# A nanobody against antibiotic biosynthesis monooxygenase

The target is antibiotic biosynthesis monooxygenase from an Acidimicrobiaceae bacterium.

Target sequence: MLIVAGTINVDPADVPLLRAAAALMMAATHQEPGNIEYVFSVSVADPGNVQIFEIWESADDLEKHFTLPHMATFQSTLKELTITGRALHRYEVASSEPM

Starting nanobody, numbered sequentially along the chain: EVQLLESGGGLVQAGDSLRLSCAASGRTSSINSMGWFRQAPGKEREFVAAISLSYGNPYYADSVKGRFTISRDNAKNTVYLQMNSLKPEDTAIYYCAASEEDPYLFYWLEGEYKYWGQGTQVTVSS

A model of the two together, with the target as the first chain:
Amino acid sequence: MLIVAGTINVDPADVPLLRAAAALMMAATHQEPGNIEYVFSVSVADPGNVQIFEIWESADDLEKHFTLPHMATFQSTLKELTITGRALHRYEVASSEPM
Amino acid sequence: EVQLLESGGGLVQAGDSLRLSCAASGRTSSINSMGWFRQAPGKEREFVAAISLSYGNPYYADSVKGRFTISRDNAKNTVYLQMNSLKPEDTAIYYCAASEEDPYLFYWLEGEYKYWGQGTQVTVSS
Repeated sequence: MLIVAGTINVDPADVPLLRAAAALMMAATHQEPGNIEYVFSVSVADPGNVQIFEIWESADDLEKHFTLPHMATFQSTLKELTITGRALHRYEVASSEPM
Repeated sequence: EVQLLESGGGLVQAGDSLRLSCAASGRTSSINSMGWFRQAPGKEREFVAAISLSYGNPYYADSVKGRFTISRDNAKNTVYLQMNSLKPEDTAIYYCAASEEDPYLFYWLEGEYKYWGQGTQVTVSS
């Protein structure tokens, strides 16, 4: 089980375009086998800060995700944005328990 | 530390093929992707191609899709760029780049790549 988590910072003027693309990306990604969570969130205090949180059953599921048409479409939108920062990491989950 | 050494550049005619090589040395177990950027005179450096060393997923700039092929030889810590149907517009210094992580989502951004070669010149005459 893997977590992908972190942030993307964009020019605030680009946030409406990113939100529209992210909504389509989330909808398509939720249909992928092996996707457990896939969420983009915009900070209310910093509108250019977008948080990303993903949970995947396996590394192979995540690798397939990057080959799919909706990923290529999303990346085409990302290339149109002014990206001012990014910090994304991949975490291997040792254990997971309900609290 | 990782060092990258490009080779295979040169002067060719339009329509010709050329193969670039980039050999990684040093702490090569720490790198997970390698790729190529290029810089033409008076232009900004631009992404050409990249490949995941672990999974083999290739990525290409739109301008080179169908003409260029990136491949890897992990036993030699080397990646190759096969450049077919070369055009005068392909004239540039070609830089090898490497990253400790696969830059998946942002594969075209220079900032994803930590290690850089010194470059090899490719010149395509008409």

All structures and outcomes here are computed predictions, and no binding has been measured.

## The nonpolar stretch of CDR3

The first variant carries Leu105Met in the binder's CDR3 loop and ranks lower than the starting design. Leucine rests against the target's Met71, Phe74 and Leu78, whereas methionine trades Met71 for Phe40, and binder Trp108 loses its contact with target Gln75. The branched, less flexible leucine may fit this nonpolar patch better, and it stays.

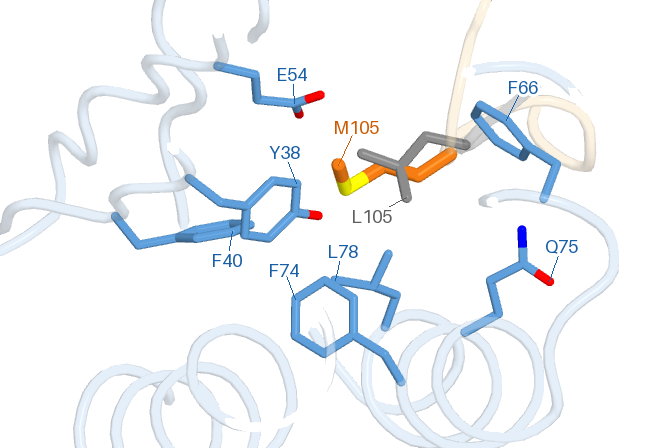
Leu105Met near target Phe40, Phe74 and Leu78, with the old side chain gray, the new one orange and target residues blue. Dashes in these pictures mark polar contacts in a single prediction; the text counts only contacts that most of the models share.

Next door, Phe106Leu leaves the ranking about where it was. The phenylalanine ring touches target Ile8, Leu78, Ile83 and Arg86, of which leucine keeps only Arg86. Binder Leu109 picks up Ile83, which may offset the loss. Phe106 is retained.

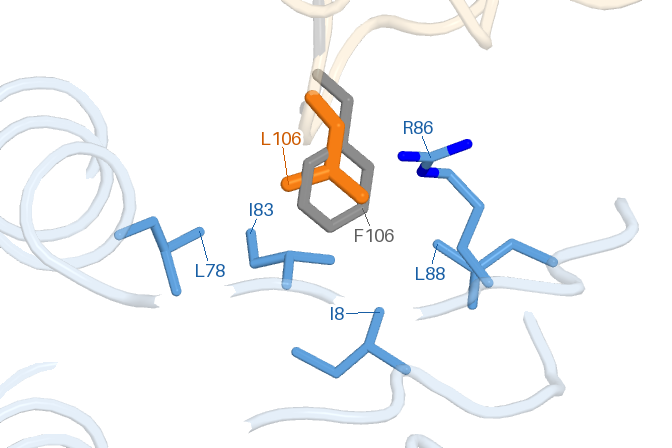
Phe106Leu among target Ile8, Leu78, Ile83 and Arg86.

With Leu109Tyr, the nanobody is less likely to bind, by the model. Leucine lies against target Arg86, but the tyrosine variant cannot be placed reliably on the target. A larger, more polar side chain may be hard to accommodate, though there are no dependable contacts to confirm this. The swap is dropped.

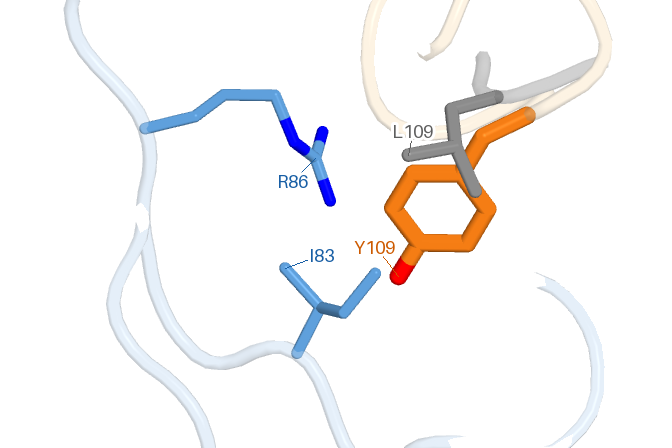
Leu109Tyr beside target Ile83 and Arg86.

## Around target Glu63, Phe66 and Arg86

Tyr55Asn in CDR2 and Glu112Ser in CDR3, made together, are predicted to weaken binding. In the starting design, Tyr55 leans on target Glu63 and Glu112 forms a salt bridge with target Arg86. The variant's position on the target is uncertain. Serine cannot supply the negative charge, a plausible cost, but the effects of the two swaps cannot be separated and neither is kept.

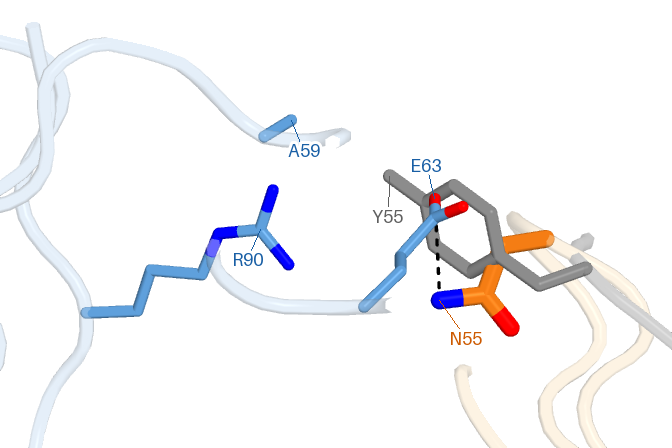
Tyr55Asn with target Ala59, Glu63 and Arg90.

The CDR2 swap Tyr59Leu ranks below the starting design. Tyrosine only grazes target Phe66, yet with leucine the model finds no convincing arrangement of the complex. So faint a contact does not explain the result, and the starting design remains the best design so far.

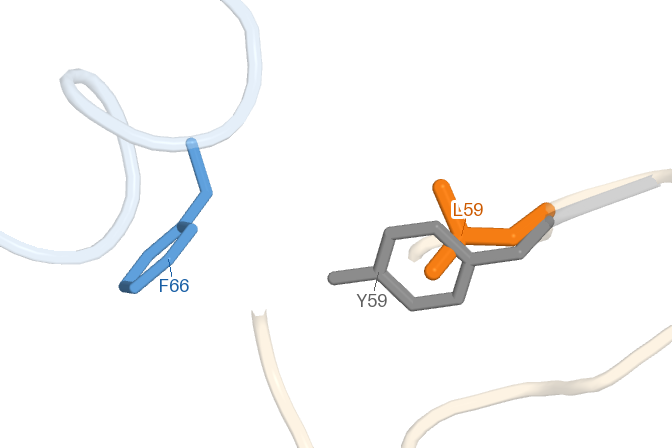
Tyr59Leu near target Phe66, with the variant superimposed on the earlier design's pose.

## The helix bearing target Gln75 and Lys79

Tyr107Pro, in CDR3, makes the modelled interaction stronger and gives a new best design so far. Tyrosine's hydrogen bond to target Lys79 disappears, and proline merely brushes Gln75, while binder Tyr59 now settles against that glutamine. Proline restricts the backbone, so the benefit may come from the shape of the loop.

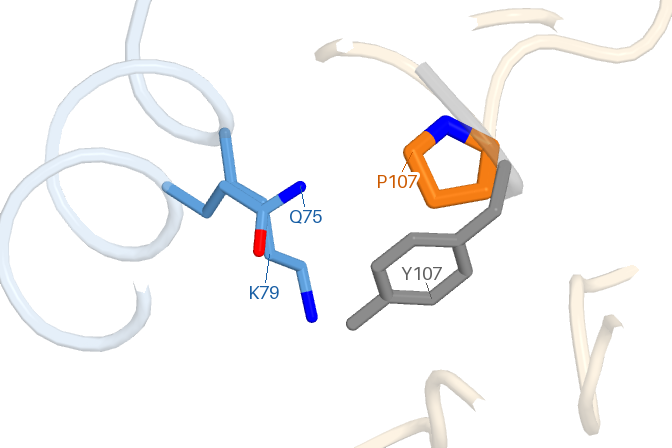
Tyr107Pro beside target Gln75 and Lys79.

On this background, Trp108Phe ranks lower. Tryptophan spans target Gln75, Leu78 and Lys79, and the smaller ring no longer reaches Gln75. Elsewhere, binder Tyr59 shifts from target Gln75 to Phe66, binder Tyr55 leaves target Glu63, and binder Tyr104 gains target Leu88. The broad indole probably covers this helix better, and it is retained.

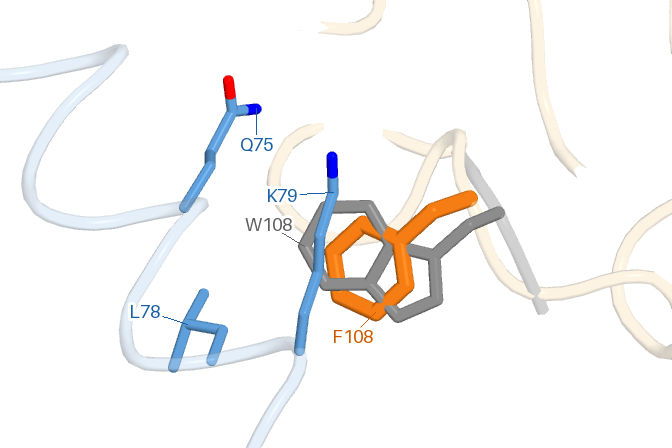
Trp108Phe against target Gln75, Leu78 and Lys79.

## The charged patch at target Glu63 and Arg90

Combining Asn32Tyr in CDR1 with Asn57Val in CDR2 is predicted to strengthen binding. Asn32 has no steady partner, whereas tyrosine reaches far enough to hydrogen-bond with target Arg90. Asn57 lies against target Phe66 at this stage, and valine only skims Glu63, Phe66 and Thr67. Binder Asp102 also gains a salt bridge to Arg90. Better engagement of that arginine is a reasonable explanation, although neither swap is tested alone. Both are carried forward.

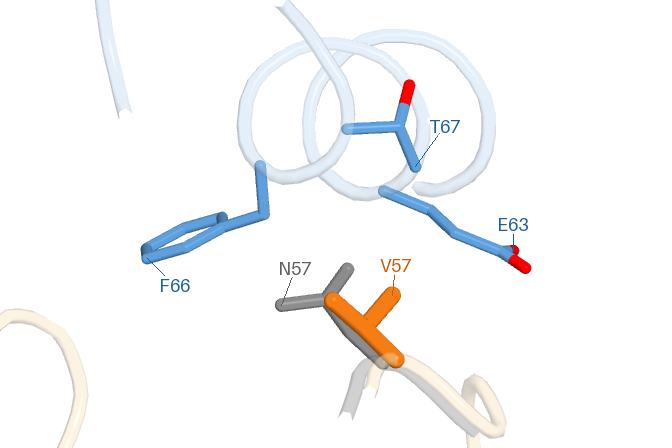
Asn57Val near target Glu63, Phe66 and Thr67.

Ser52Arg, in CDR2, ranks higher and joins the best design so far. Serine makes no lasting contact, but the long arginine forms a salt bridge with target Glu63 and lies against Phe66. Binder Tyr55 moves its hydrogen bond from target Arg90 to Asp60, and binder Leu105 loses contact with Phe66. The new charge pair appears to outweigh the drawback of placing a positive charge near Arg90.

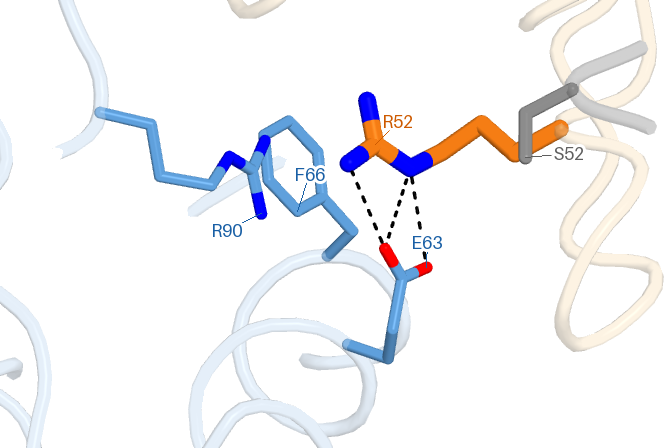
Ser52Arg with target Glu63, Phe66 and Arg90.

## Ring side chains in CDR2 and CDR3

A variant with both Tyr55Val and Trp108Phe ranks level with the best design so far and is not adopted. Valine gives up the hydrogen bond to target Asp60 and sits against Glu63 and Thr67, while phenylalanine again misses Gln75. New hydrogen bonds, from binder Ser54 to target Glu63 and from binder Tyr59 to the backbone of target Gln75, may compensate.

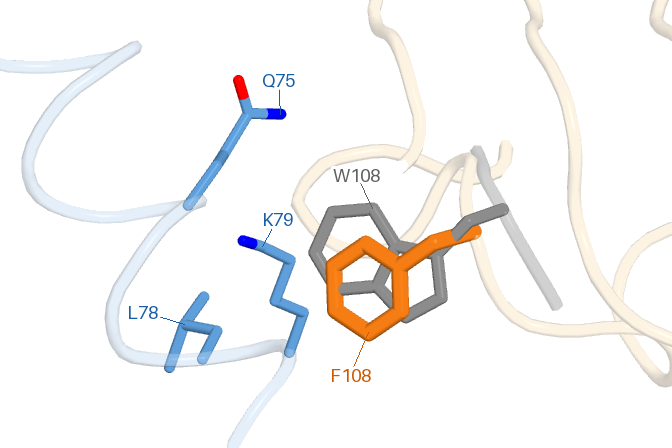
Trp108Phe in the paired variant, with target Gln75, Leu78 and Lys79.

Tyr55Ser alone leaves predicted binding essentially unchanged. Tyrosine hydrogen-bonds to target Asp60 and touches Glu63, whereas the short serine offers its hydroxyl to Glu63. One acidic partner seems to serve about as well as the other, so the ring looks dispensable here. With nothing gained, Tyr55 stays.

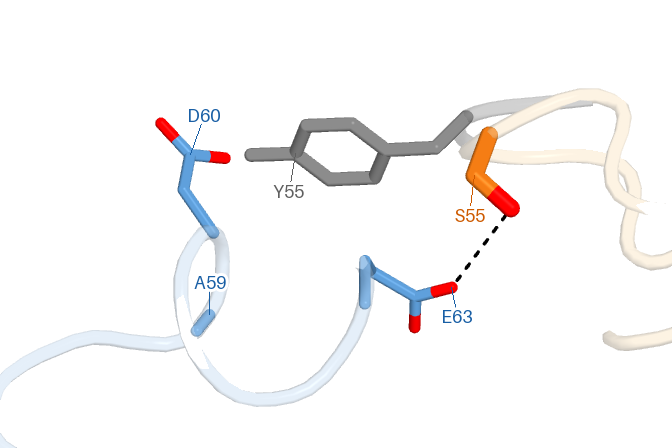
Tyr55Ser beside target Ala59, Asp60 and Glu63.

In CDR3, Tyr104Asp makes little difference to the ranking. Tyrosine nestles among target Val4, Glu54, Leu62, Phe66 and Leu88 and hydrogen-bonds to Glu54, while aspartate makes only glancing contacts. Binder Tyr55 gains target Thr67, and binder Val57 loses target Phe66. The contacts do not explain why losing so much packing costs so little. Tyr104 is kept.

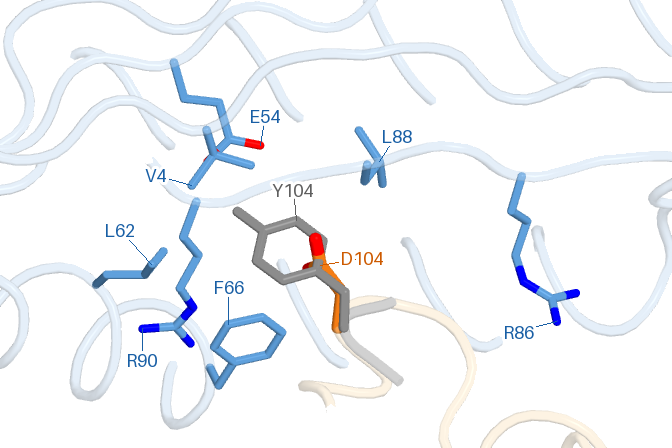
Tyr104Asp among target Val4, Glu54, Leu62, Phe66 and Leu88.

Pro107Tyr restores the original residue, and the modelled interaction is about as strong as before. Tyrosine lies against target Gln75 and Lys79, where proline hardly meets the target. However, binder Phe106 loses target Leu78 and binder Trp108 loses Gln75, among other shifts. Proline's earlier advantage thus seems to depend on the surrounding sequence, though it remains in the design.

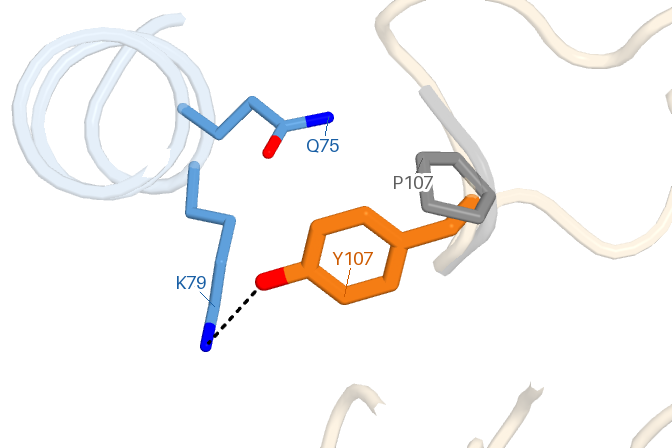
Pro107Tyr beside target Gln75 and Lys79.

## Along the length of CDR3

Arg52Met in CDR2 together with Leu105Val in CDR3 ranks far lower. The uncharged methionine loses the salt bridge to target Glu63 and finds no steady contact. Valine keeps leucine's contacts with target Met71 and Leu78 and its backbone hydrogen bond to Gln75, and adds Phe66. Binder Val57 and Tyr104 lose target Phe66 and Leu62, respectively. The missing salt bridge is the more visible suspect, but the shorter side chain at 105 may also contribute. Both swaps are discarded.

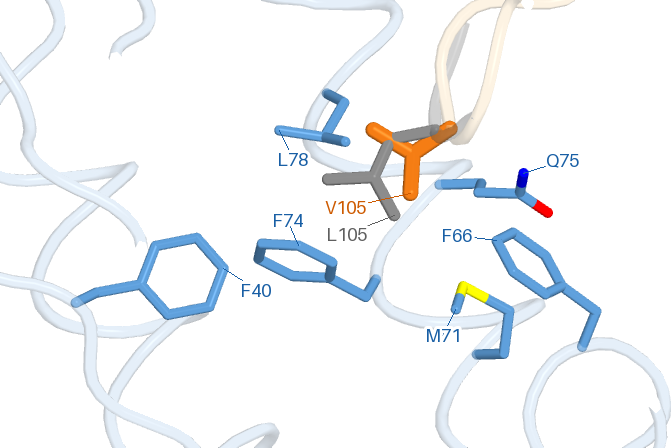
Leu105Val near target Phe66, Met71, Gln75 and Leu78.

Pairing Pro103Val with Trp108Phe is predicted to weaken binding greatly. Proline and valine alike only graze target Arg86. Phenylalanine once more loses target Gln75, and the backbone hydrogen bond from binder Leu105 to that residue also goes. Removing the proline may loosen a loop already less well supported by the smaller ring, but its share is unknown. Neither swap is retained.

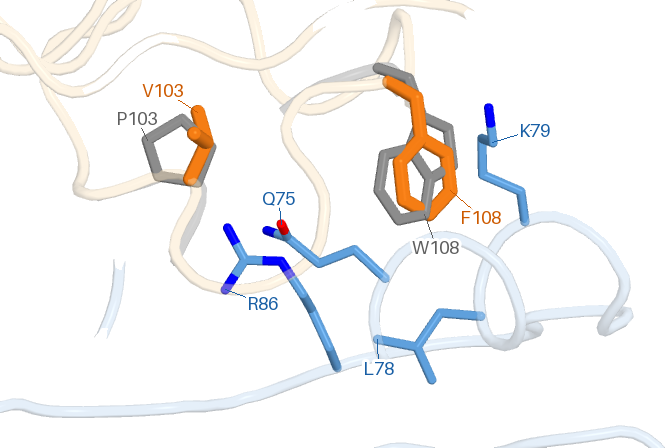
Trp108Phe and Pro103Val with target Gln75, Leu78, Lys79 and Arg86.

With Pro103Gln and Glu112Trp, the modelled interaction gets much weaker. Glutamine, like proline, scarcely meets target Arg86, and tryptophan lies against that arginine without glutamate's salt bridge. Binder Tyr104 gains a backbone hydrogen bond to target Gln75 but loses packing against Val4 and Glu54, as binder Tyr55 does against target Asp60. Lost charge pairing, altered loop shape or both could be responsible, and the pair is dropped.

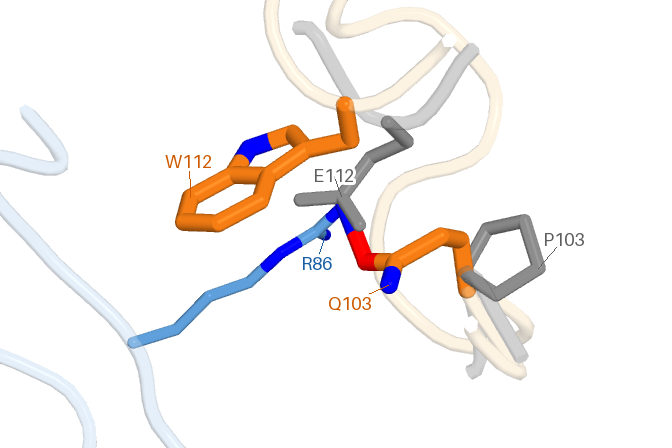
Glu112Trp and Pro103Gln around target Arg86.

Glu100Ser makes the nanobody more likely to bind, by the model, and is kept. Neither side chain has a steady contact with the target, so the effect is presumably indirect. Binder Ser54 gains a hydrogen bond to target Glu63, and binder Tyr32 and Tyr55 settle against target Arg90 and Thr67, respectively, while binder Val57 leaves target Phe66. Removing a negative charge may let the neighbouring loops sit more favorably.

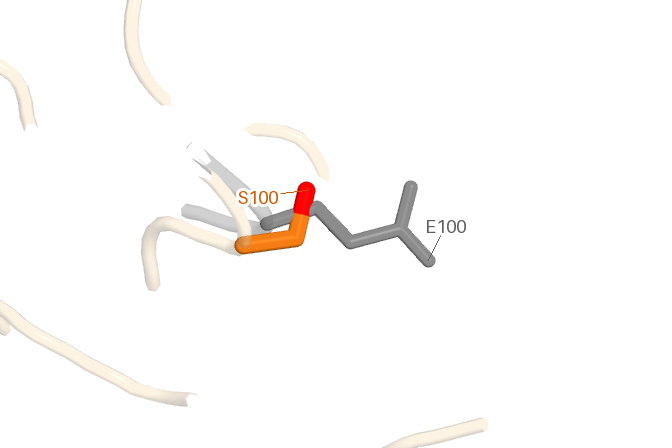
Glu100Ser, with no target residue close enough to be drawn.

## The interface as a whole

The best design overall carries Asn32Tyr, Ser52Arg, Asn57Val, Glu100Ser and Tyr107Pro. It ranks far higher than the starting design, and its interface is predicted with confidence.

Final sequence: EVQLLESGGGLVQAGDSLRLSCAASGRTSSIYSMGWFRQAPGKEREFVAAIRLSYGVPYYADSVKGRFTISRDNAKNTVYLQMNSLKPEDTAIYYCAASSEDPYLFPWLEGEYKYWGQGTQVTVSS

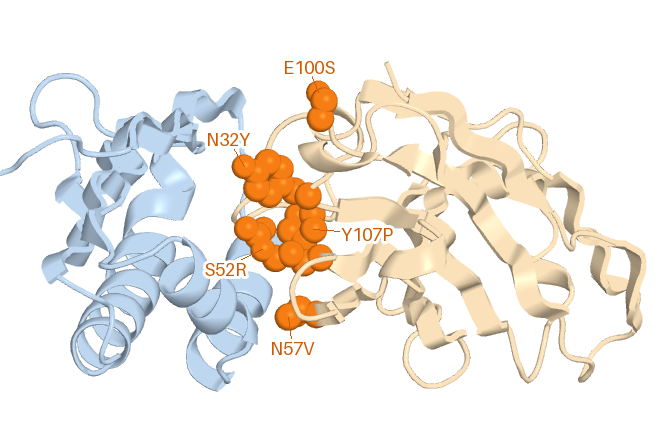
The final complex, with the target pale blue, the binder pale orange and side chains that differ from the start as orange spheres.

The predictions favor a nonpolar CDR3 centre flanked by complementary charges. At the centre, they prefer leucine at binder position 105, against target Met71, Phe74 and Leu78, and tryptophan at 108, across target Gln75, Leu78 and Lys79. On the flanks, they favor binder Arg52 opposite target Glu63. Evidence from paired swaps also supports binder Glu112 opposite target Arg86, and Tyr32, introduced with Val57, beside target Arg90.

Away from direct contact, small, neutral serine is preferred to glutamate at binder position 100, while proline at 107 helps in one setting and is level with tyrosine in another. Binder Tyr55, Tyr104 and Phe106 touch the target broadly, yet each tolerates a smaller replacement. The predictions argue against methionine at 105, tyrosine at 109, leucine at 59 and phenylalanine alone at 108. They disfavor most strongly the paired swaps that remove Arg52 or Pro103, so that charge and that backbone constraint are worth preserving.